A helical minibinder against a bacterial lipocalin-like protein

The starting design is an 83-residue minibinder with three helices and a short C-terminal tail. The model finds no reliable placement for it on its target, a bacterial lipocalin-like domain-containing protein. All structures and binding effects described here are computed, not measured.

Target sequence: MKRYLNWLLVAVLSSAFIMSACSKSDSGTNNDKEQLPIVGSWLSEGQNVAPLLLGLGIVKIEAQFNDDNTYTVVSYDTSNAMVTYEGTYTAEKSDVDNIYNITINQSKPTALTSVGIFMVDETKDPREMTYEIVQTQPDIGATPPTPKDGFGSTNGGALGTWNVQKYVEVK

Starting design: SEEEVERQFLEVLAKMVEADEKVQADMKGILRRGDAEAALKRMQEFHALMESYRREVEERSPQHPEEFREVKKAFVAEVAAFI

Computed backbone of the complex, before any changes:
């Protein structure tokens, strides 16, 4: 038993140490610019859950993005398990209209960095969001989507829309 | 028997370790060659297999909660890559 536990811990706990954001948490842009459209509470369920996440058994996702650059995500799987992911994010407008770049620095449950894009359709009430993201550190063989190539452009388009998440804003 | 129950529990843990190692190796290659259908299929197979093992672990050995928690962490890491 202890031998198997040790092997499991080695295999499971190969968590990435994070190269933290630089020693200065630069907040210059946060002080005097408009609130990012991703700020709010979001729900993904049913067909809105990305196909890869459905393939991993995730059936619902609740996301909260705060104006202090913190976030919390709660996933729900088919076994009634909830998992909470939290950390910080940065986002910025891109050269492509209505598409933002986003970097996620997850601190819990384990440290990792993800990179992606999002777009909020503010013509809808409630607002809707399209969100495409993938882990870049530790390296898993993924290349993040870009605003220029648009949604579905993870790994040069090879994943299609299978890692594209859809959200509806909730109050 | 207690010996048989413990052996079956250890056997399930060994299969879970093997499955986790295999999915990590397979997915890295699948993503680098850009095979979206293989990626989805591999994740669906991994989920189904891990659910089967999770149920077996819960049924056989409620006195091993630490081991069960560590197995769950592997699944969470795979979800976190895309969430």
């Amino acid at each position: 038993m202890k031998r198997y536990l040790n092997w499991l811990l080695v295999a499971v706990l190969s968590s990435a140490f994070i190269m933290s954001a630089c020693s200065k948490s630069d907040s210059g842009t946060n002080n005097d610019k408009e609130q990012l459209p991703i700020v709010g509470s979001w729900l993904s369920e049913g067909q809105n859950v990305a196909p890869l996440l459905l393939g991993l058994g995730i059936v619902k996702i609740e996301a909260q993005f705060n104006d202090d650059n913190t976030y919390t995500v709660v996933s729900y799987d088919t076994s009634n398990a909830m998992v909470t992911y939290e950390g910080t994010y940065t986002a910025e407008k891109s050269d492509v209209d209505n598409i933002y770049n986003i970097t996620i620095n997850q601190s819990k449950p384990t440290a990792l960095t993800s990179v992606g894009i999002f777009m909020v359709d503010e013509t809808k009430d409630p607002r809707e969001m399209t969100y495409e993201i993938v882990q870049t550190q530790p390296d898993i063989g993924a290349t993040p989507p870009t605003p220029k190539d648009g949604f579905g452009s993870t790994n040069g388009g090879a994943l299609g829309t299978w890692n594209v998440q859809k959200y509806v804003e909730v109050k | 028997s207690e010996e048989e129950v413990e052996r079956q529990f250890l056997e399930v843990l060994a299969k879970m370790v093997e499955a986790d190692e295999k999915v990590q190796a397979d997915m890295k290659g699948i993503l680098r060659r850009g095979d979206a259908e293989a990626a989805l299929k591999r994740m669906q197979e991994f989920h189904a297999l891990m659910e089967s093992y999770r149920r077996e672990v819960e049924e056989r050995s409620p006195q091993h909660p630490e081991e069960f928690r560590e197995v769950k962490k592997a699944f969470v890491a795979e979800v976190a890559a895309f969430i």

Each candidate is made from the current lead, initially the starting design. Mutations are always in the binder, and target residues are identified as such.

R32Y/A80S/F82A scores below the starting design. It removes a positive charge from the first helix and an aromatic ring from the tail. Neither design has a dependable position, so contacts cannot explain the decline.

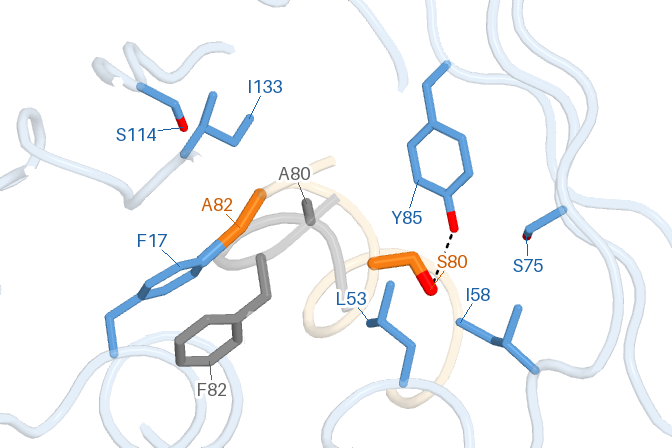
F82A and A80S are shown with old side chains in gray, new ones in orange and target residues, including L53, Y85 and I133, in blue. Here and below, any dashes link polar atoms that lie close in one sampled model; the description keeps to bonds found in a majority of the models.

E37L/F46I/E51D/I83K is predicted to diminish binding. The second helix loses a charge and a ring, and the last residue becomes cationic, but the placement remains too uncertain to interpret.

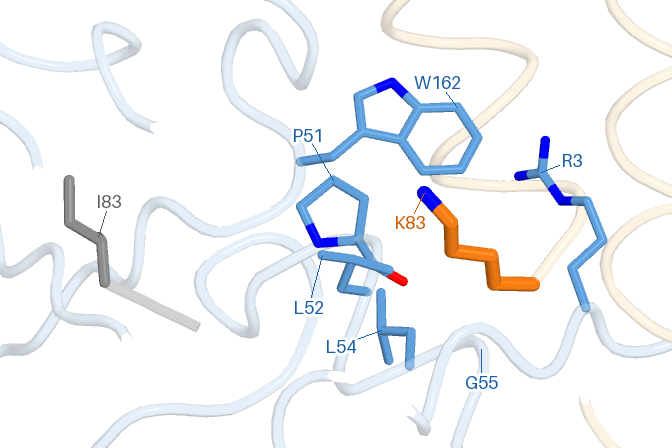
I83K appears with target L52, G55 and W162, the old binder overlaid on the new pose.

With G34F/A80R/A81D/I83D, predicted affinity decreases. A loop glycine becomes bulky and the nonpolar tail acquires charges. Again there are no trustworthy contacts to supply a reason.

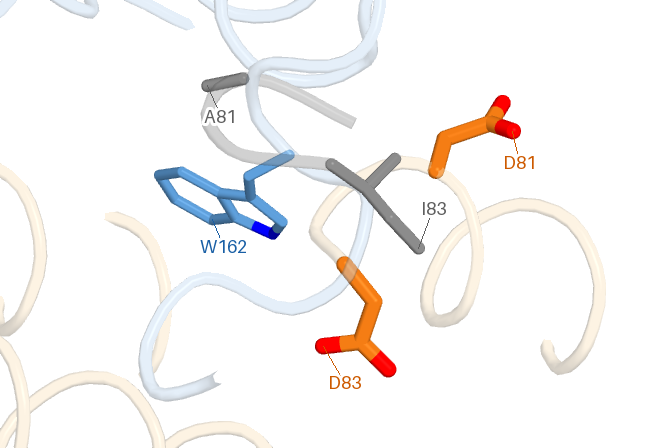
I83D and A81D appear with target W162, the old binder overlaid on the new pose.

E67D/K72R/A81Y is predicted to boost binding greatly, and the binder now takes a defined position. In the tail, Y81 lies against target Q135 and I140, forming a main-chain hydrogen bond with the glutamine. In the third helix, R72 makes a salt bridge to target D77, while D67 has no lasting contact. The broad ring and the ion pair plausibly anchor the binder, although their contributions cannot be separated. This candidate becomes the current lead.

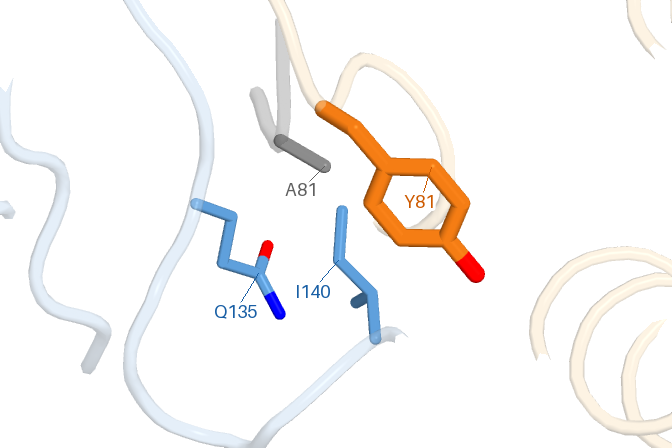
A81Y is shown with target Q135 and I140.

The modelled interface deteriorates sharply with H47T/E78F/Y81Q. In the second helix, T47 lacks the hydrogen bond that H47 makes to the backbone of target L56. Q81 retains the tyrosine's partners, and F78 only grazes the target. The binder shifts, and its K28 and L31 leave target I140, so the harm may extend beyond the mutated sites.

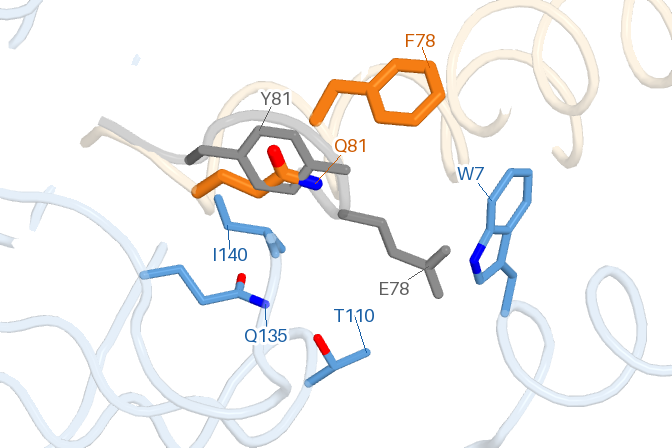
Y81Q and E78F are shown with target T110, Q135 and I140.

L13N/L31Y/E78L/F82Y scores far below the current lead and has no reliable placement. In the lead, L13 touches target L8, L31 rests against target I140 and L159, and F82 occupies a largely hydrophobic site formed by target L52, L53, V134, L159 and N163. Added polarity or bulk may suit these surfaces poorly.

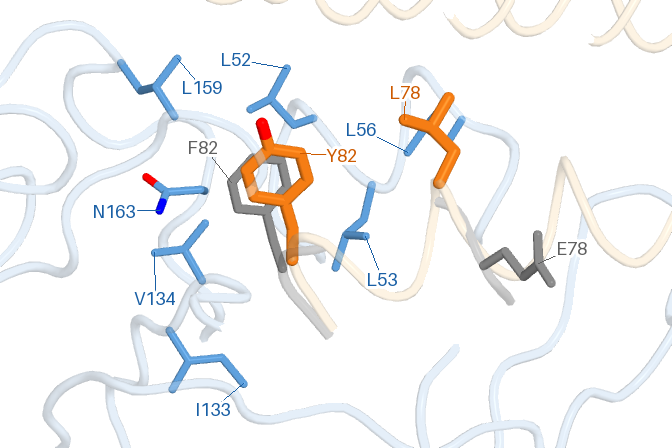
F82Y and E78L appear with target L52, L53, V134 and L159.

L13Y/L31V/A80N is much less likely to bind, by the model. The shorter V31 touches target A142 instead of I140 and L159, and the binder's neighbouring R32 loses its main-chain bond to target G141. Y13 still meets target L8, and N80 gains a hydrogen bond to target Y85, apparently too little to offset the losses at the end of the first helix.

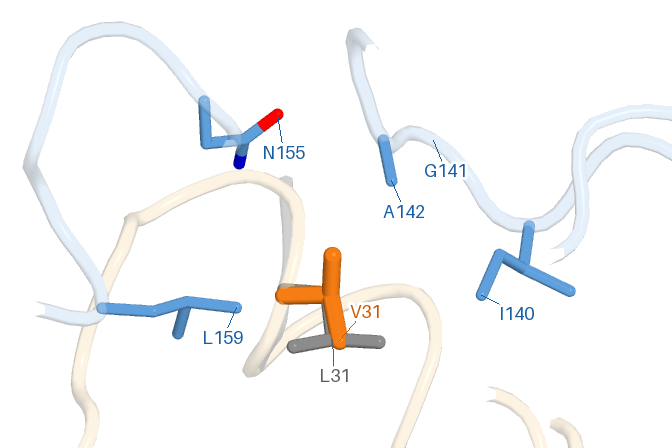
L31V is shown with target I140, G141, A142 and L159.

Predicted affinity decreases steeply with K28E/Q44Y/K73Y/I83F. Reversing the charge at position 28 removes the salt bridge to target D139 and probably introduces repulsion, and R32 again loses its bond to target G141. Y44 gives up a main-chain bond to target G55. Y73 and F83 touch more of the target than their predecessors, yet the wider contact does not rescue the candidate.

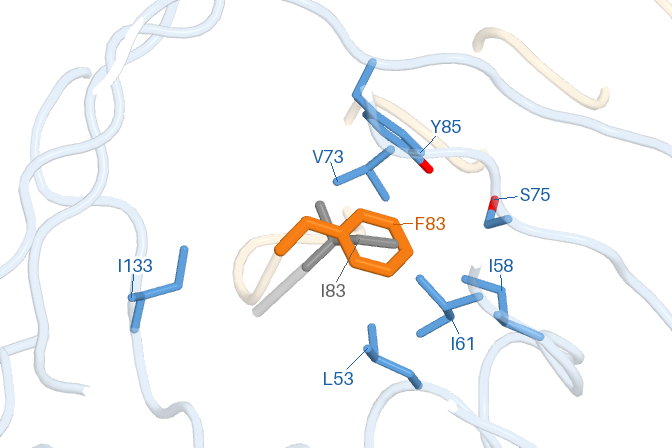
I83F is shown with target I58, I61, V73 and Y85.

L31I/R32W/A77L/Y81F is predicted to diminish binding greatly, and the defined position disappears. The mutations alter the first helix where it meets target I140 and G141, enlarge the alanine beside target P109, and remove the hydroxyl of Y81. Even the conservative exchanges may matter, but none can be singled out.

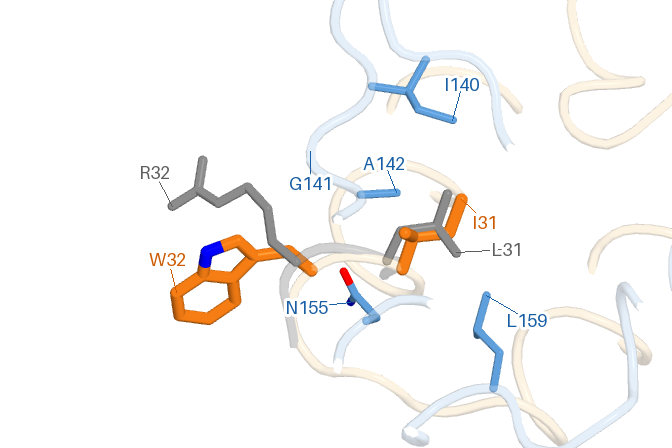
L31I and R32W appear with target I140, G141 and N155.

R32W/A36H/M43K/F82I also scores far below the current lead, with no settled placement. In the lead's second helix, A36 fits against target L159 and W162, and M43 against target L56. Histidine and lysine are plausibly too polar there, while isoleucine may fill the F82 site poorly.

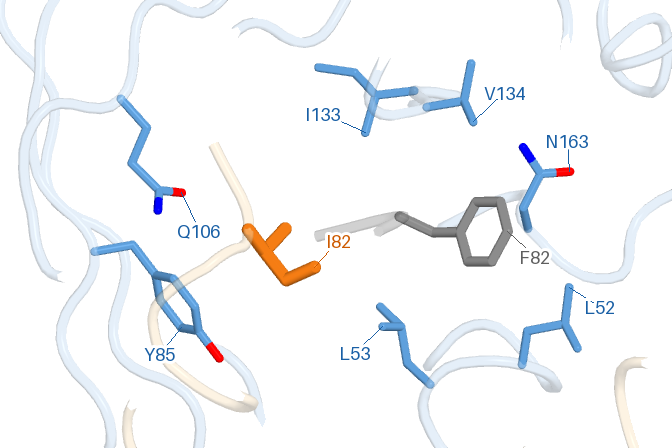
F82I appears with target L52, L53 and V134, the variant overlaid on the earlier design's pose.

With Q44E/H64Y/F75L/E78R, the modelled interface improves. Y64, in a loop, reaches target L5, whereas histidine has no steady partner. R78 replaces the glutamate's marginal contacts with a hydrogen bond to target S15. E44 preserves the main-chain bond to target G55, and L75 trades contact with target L8 for a light touch on target V12. The new contacts at 64 and 78 may explain the gain, though neither is tested alone. All four mutations pass into the current lead.

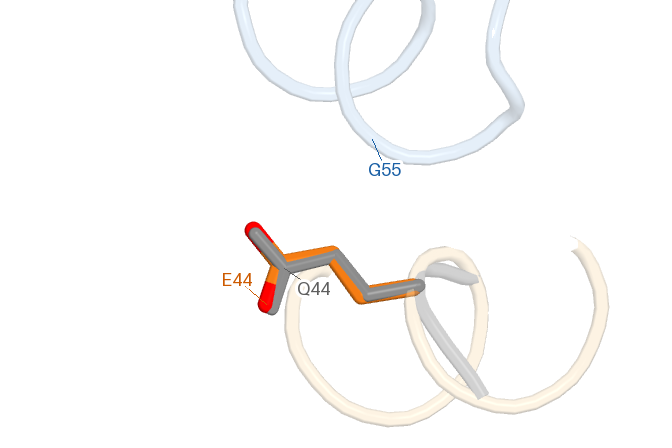
Q44E is shown with target G55.

By the model, H47Q/A77V/F82K is far less likely to bind, and it cannot be placed with confidence. Burying lysine in the hydrophobic F82 site would be costly. Replacing H47, with its bond to target L56, and crowding target P109 could add to the penalty.

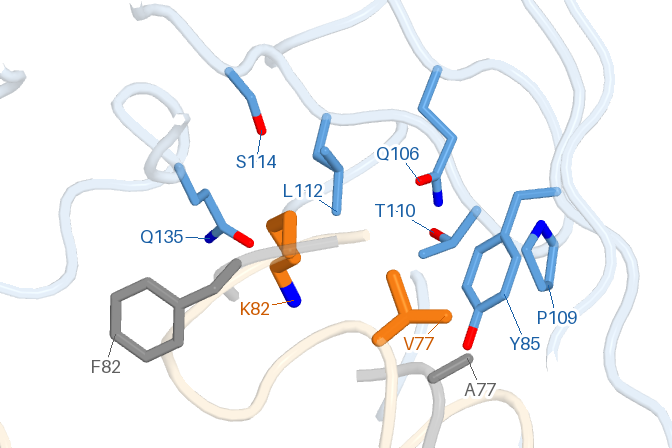
F82K and A77V appear with target Y85, P109 and Q135.

L13S/A39H/Y81L brings a large decrease in predicted affinity. S13 scarcely reaches target L8, and L81 keeps the main-chain bond to target Q135 but no longer rests against that residue. R32 also loses its links to target D139 and G141. Closer contact between H39 and target L52 seems insufficient compensation.

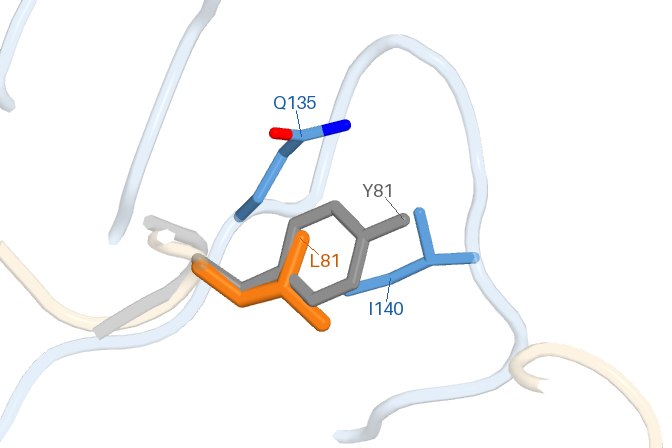
Y81L is shown with target Q135 and I140.

The modelled interface deteriorates severely with L10M/R32Y/G34M/F82S. S82 makes a backbone hydrogen bond to target Q165 but leaves the hydrophobic site unfilled. Y32 offers target D139 a hydrogen bond in place of a salt bridge, and the K28 bridge also disappears. These losses probably outweigh the methionines' nonpolar contacts.

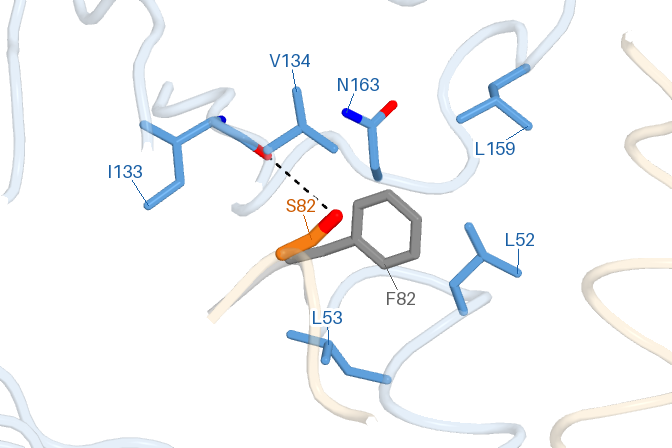
F82S is shown with target L52, L53, V134 and L159.

K28D/L40F/R72M scores below the current lead. The salt bridges from positions 28 and 72 to target D139 and D77 both vanish, a likely cause. In the second helix, F40 stays against target W162 while exchanging target L52 for P51 and G55, and its own effect is unresolved.

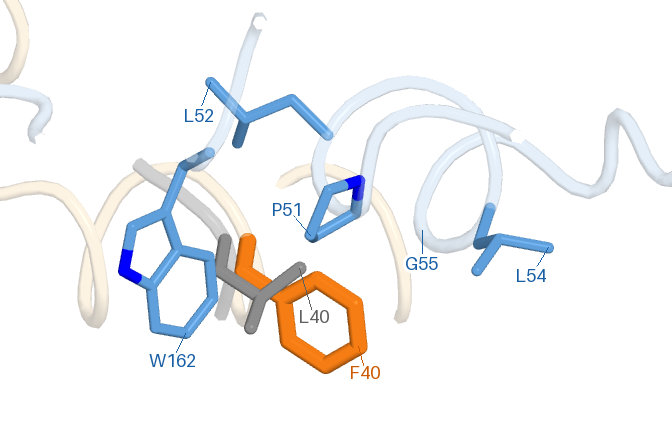
L40F is shown with target P51, L52, G55 and W162.

A36M/L40R/Y81H is predicted to diminish binding substantially. M36 and H81 keep their predecessors' partners, but R40 loses target L52, and elsewhere F46 parts from target L56. A charge on this nonpolar face may be unfavorable, and histidine may cover its site less well than tyrosine.

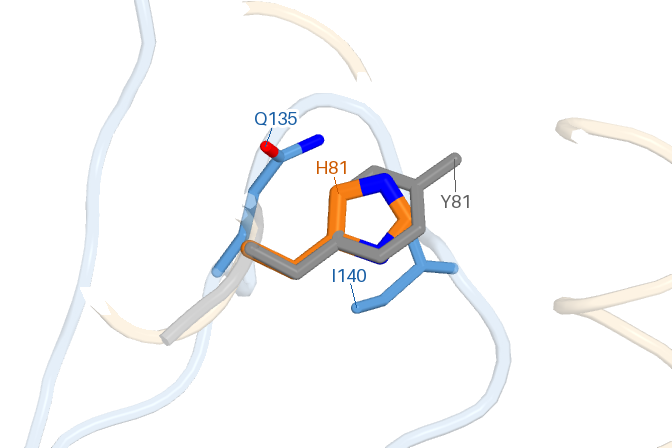
Y81H is shown with target Q135 and I140.

With L10V/L13F/Y81L, predicted affinity decreases. V10 and F13 maintain contact with target Y4, L5 and L8, while L81 again loses its packing against target Q135. The decline is smaller than with L13S/A39H/Y81L, so the accompanying mutations matter, perhaps because position 13 stays hydrophobic here.

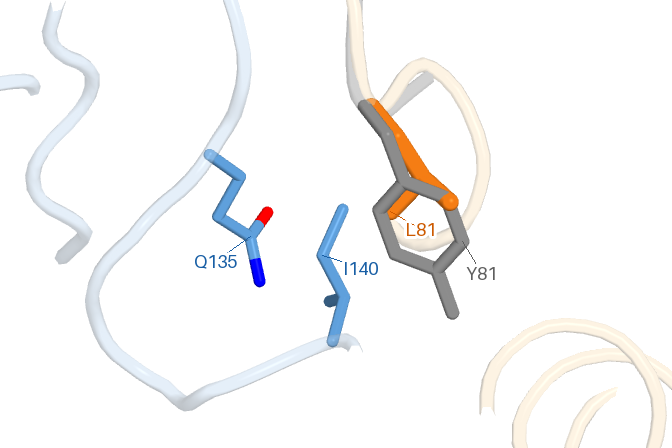
Y81L appears beside target Q135 and I140.

The best design overall combines E67D/K72R/A81Y with Q44E/H64Y/F75L/E78R. It scores far above the starting design, and its interface is predicted with confidence.

Final design: SEEEVERQFLEVLAKMVEADEKVQADMKGILRRGDAEAALKRMEEFHALMESYRREVEERSPQYPEDFREVRKALVARVAYFI

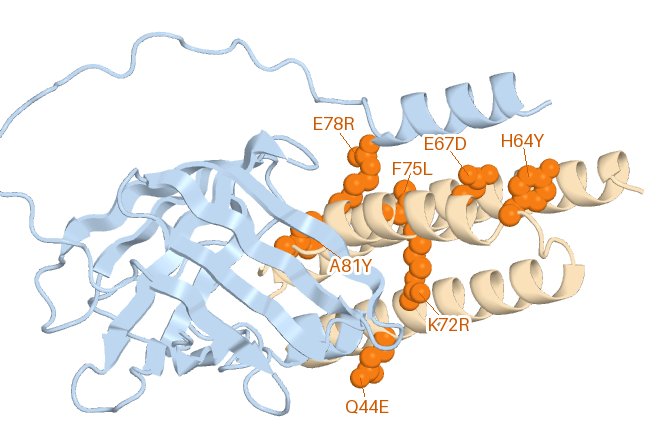
The final complex shows the target in pale blue and the binder in pale orange, with side chains that differ from the start as orange spheres.

The predictions favor a binder with an aromatic tail: tyrosine at 81 against target Q135 and I140, and phenylalanine at 82 among target L52, L53, V134 and L159. Along the helices they favor nonpolar side chains at 13, 36, 40 and 43, leucine at 31, histidine at 47 to bond with the backbone of target L56, and a small residue at 77. Positive charges suit 28 and 32, facing target D139, and 72, facing target D77. Tyrosine at 64 and arginine at 78 appear to extend the interface along the target's N-terminal segment.

Because the mutations come in groups, each preference is an inference. Taken together, the predictions argue against replacing either tail aromatic, putting an acid at 28, disturbing positions 31 and 32, or adding charge to the hydrophobic face, even when new contacts form elsewhere.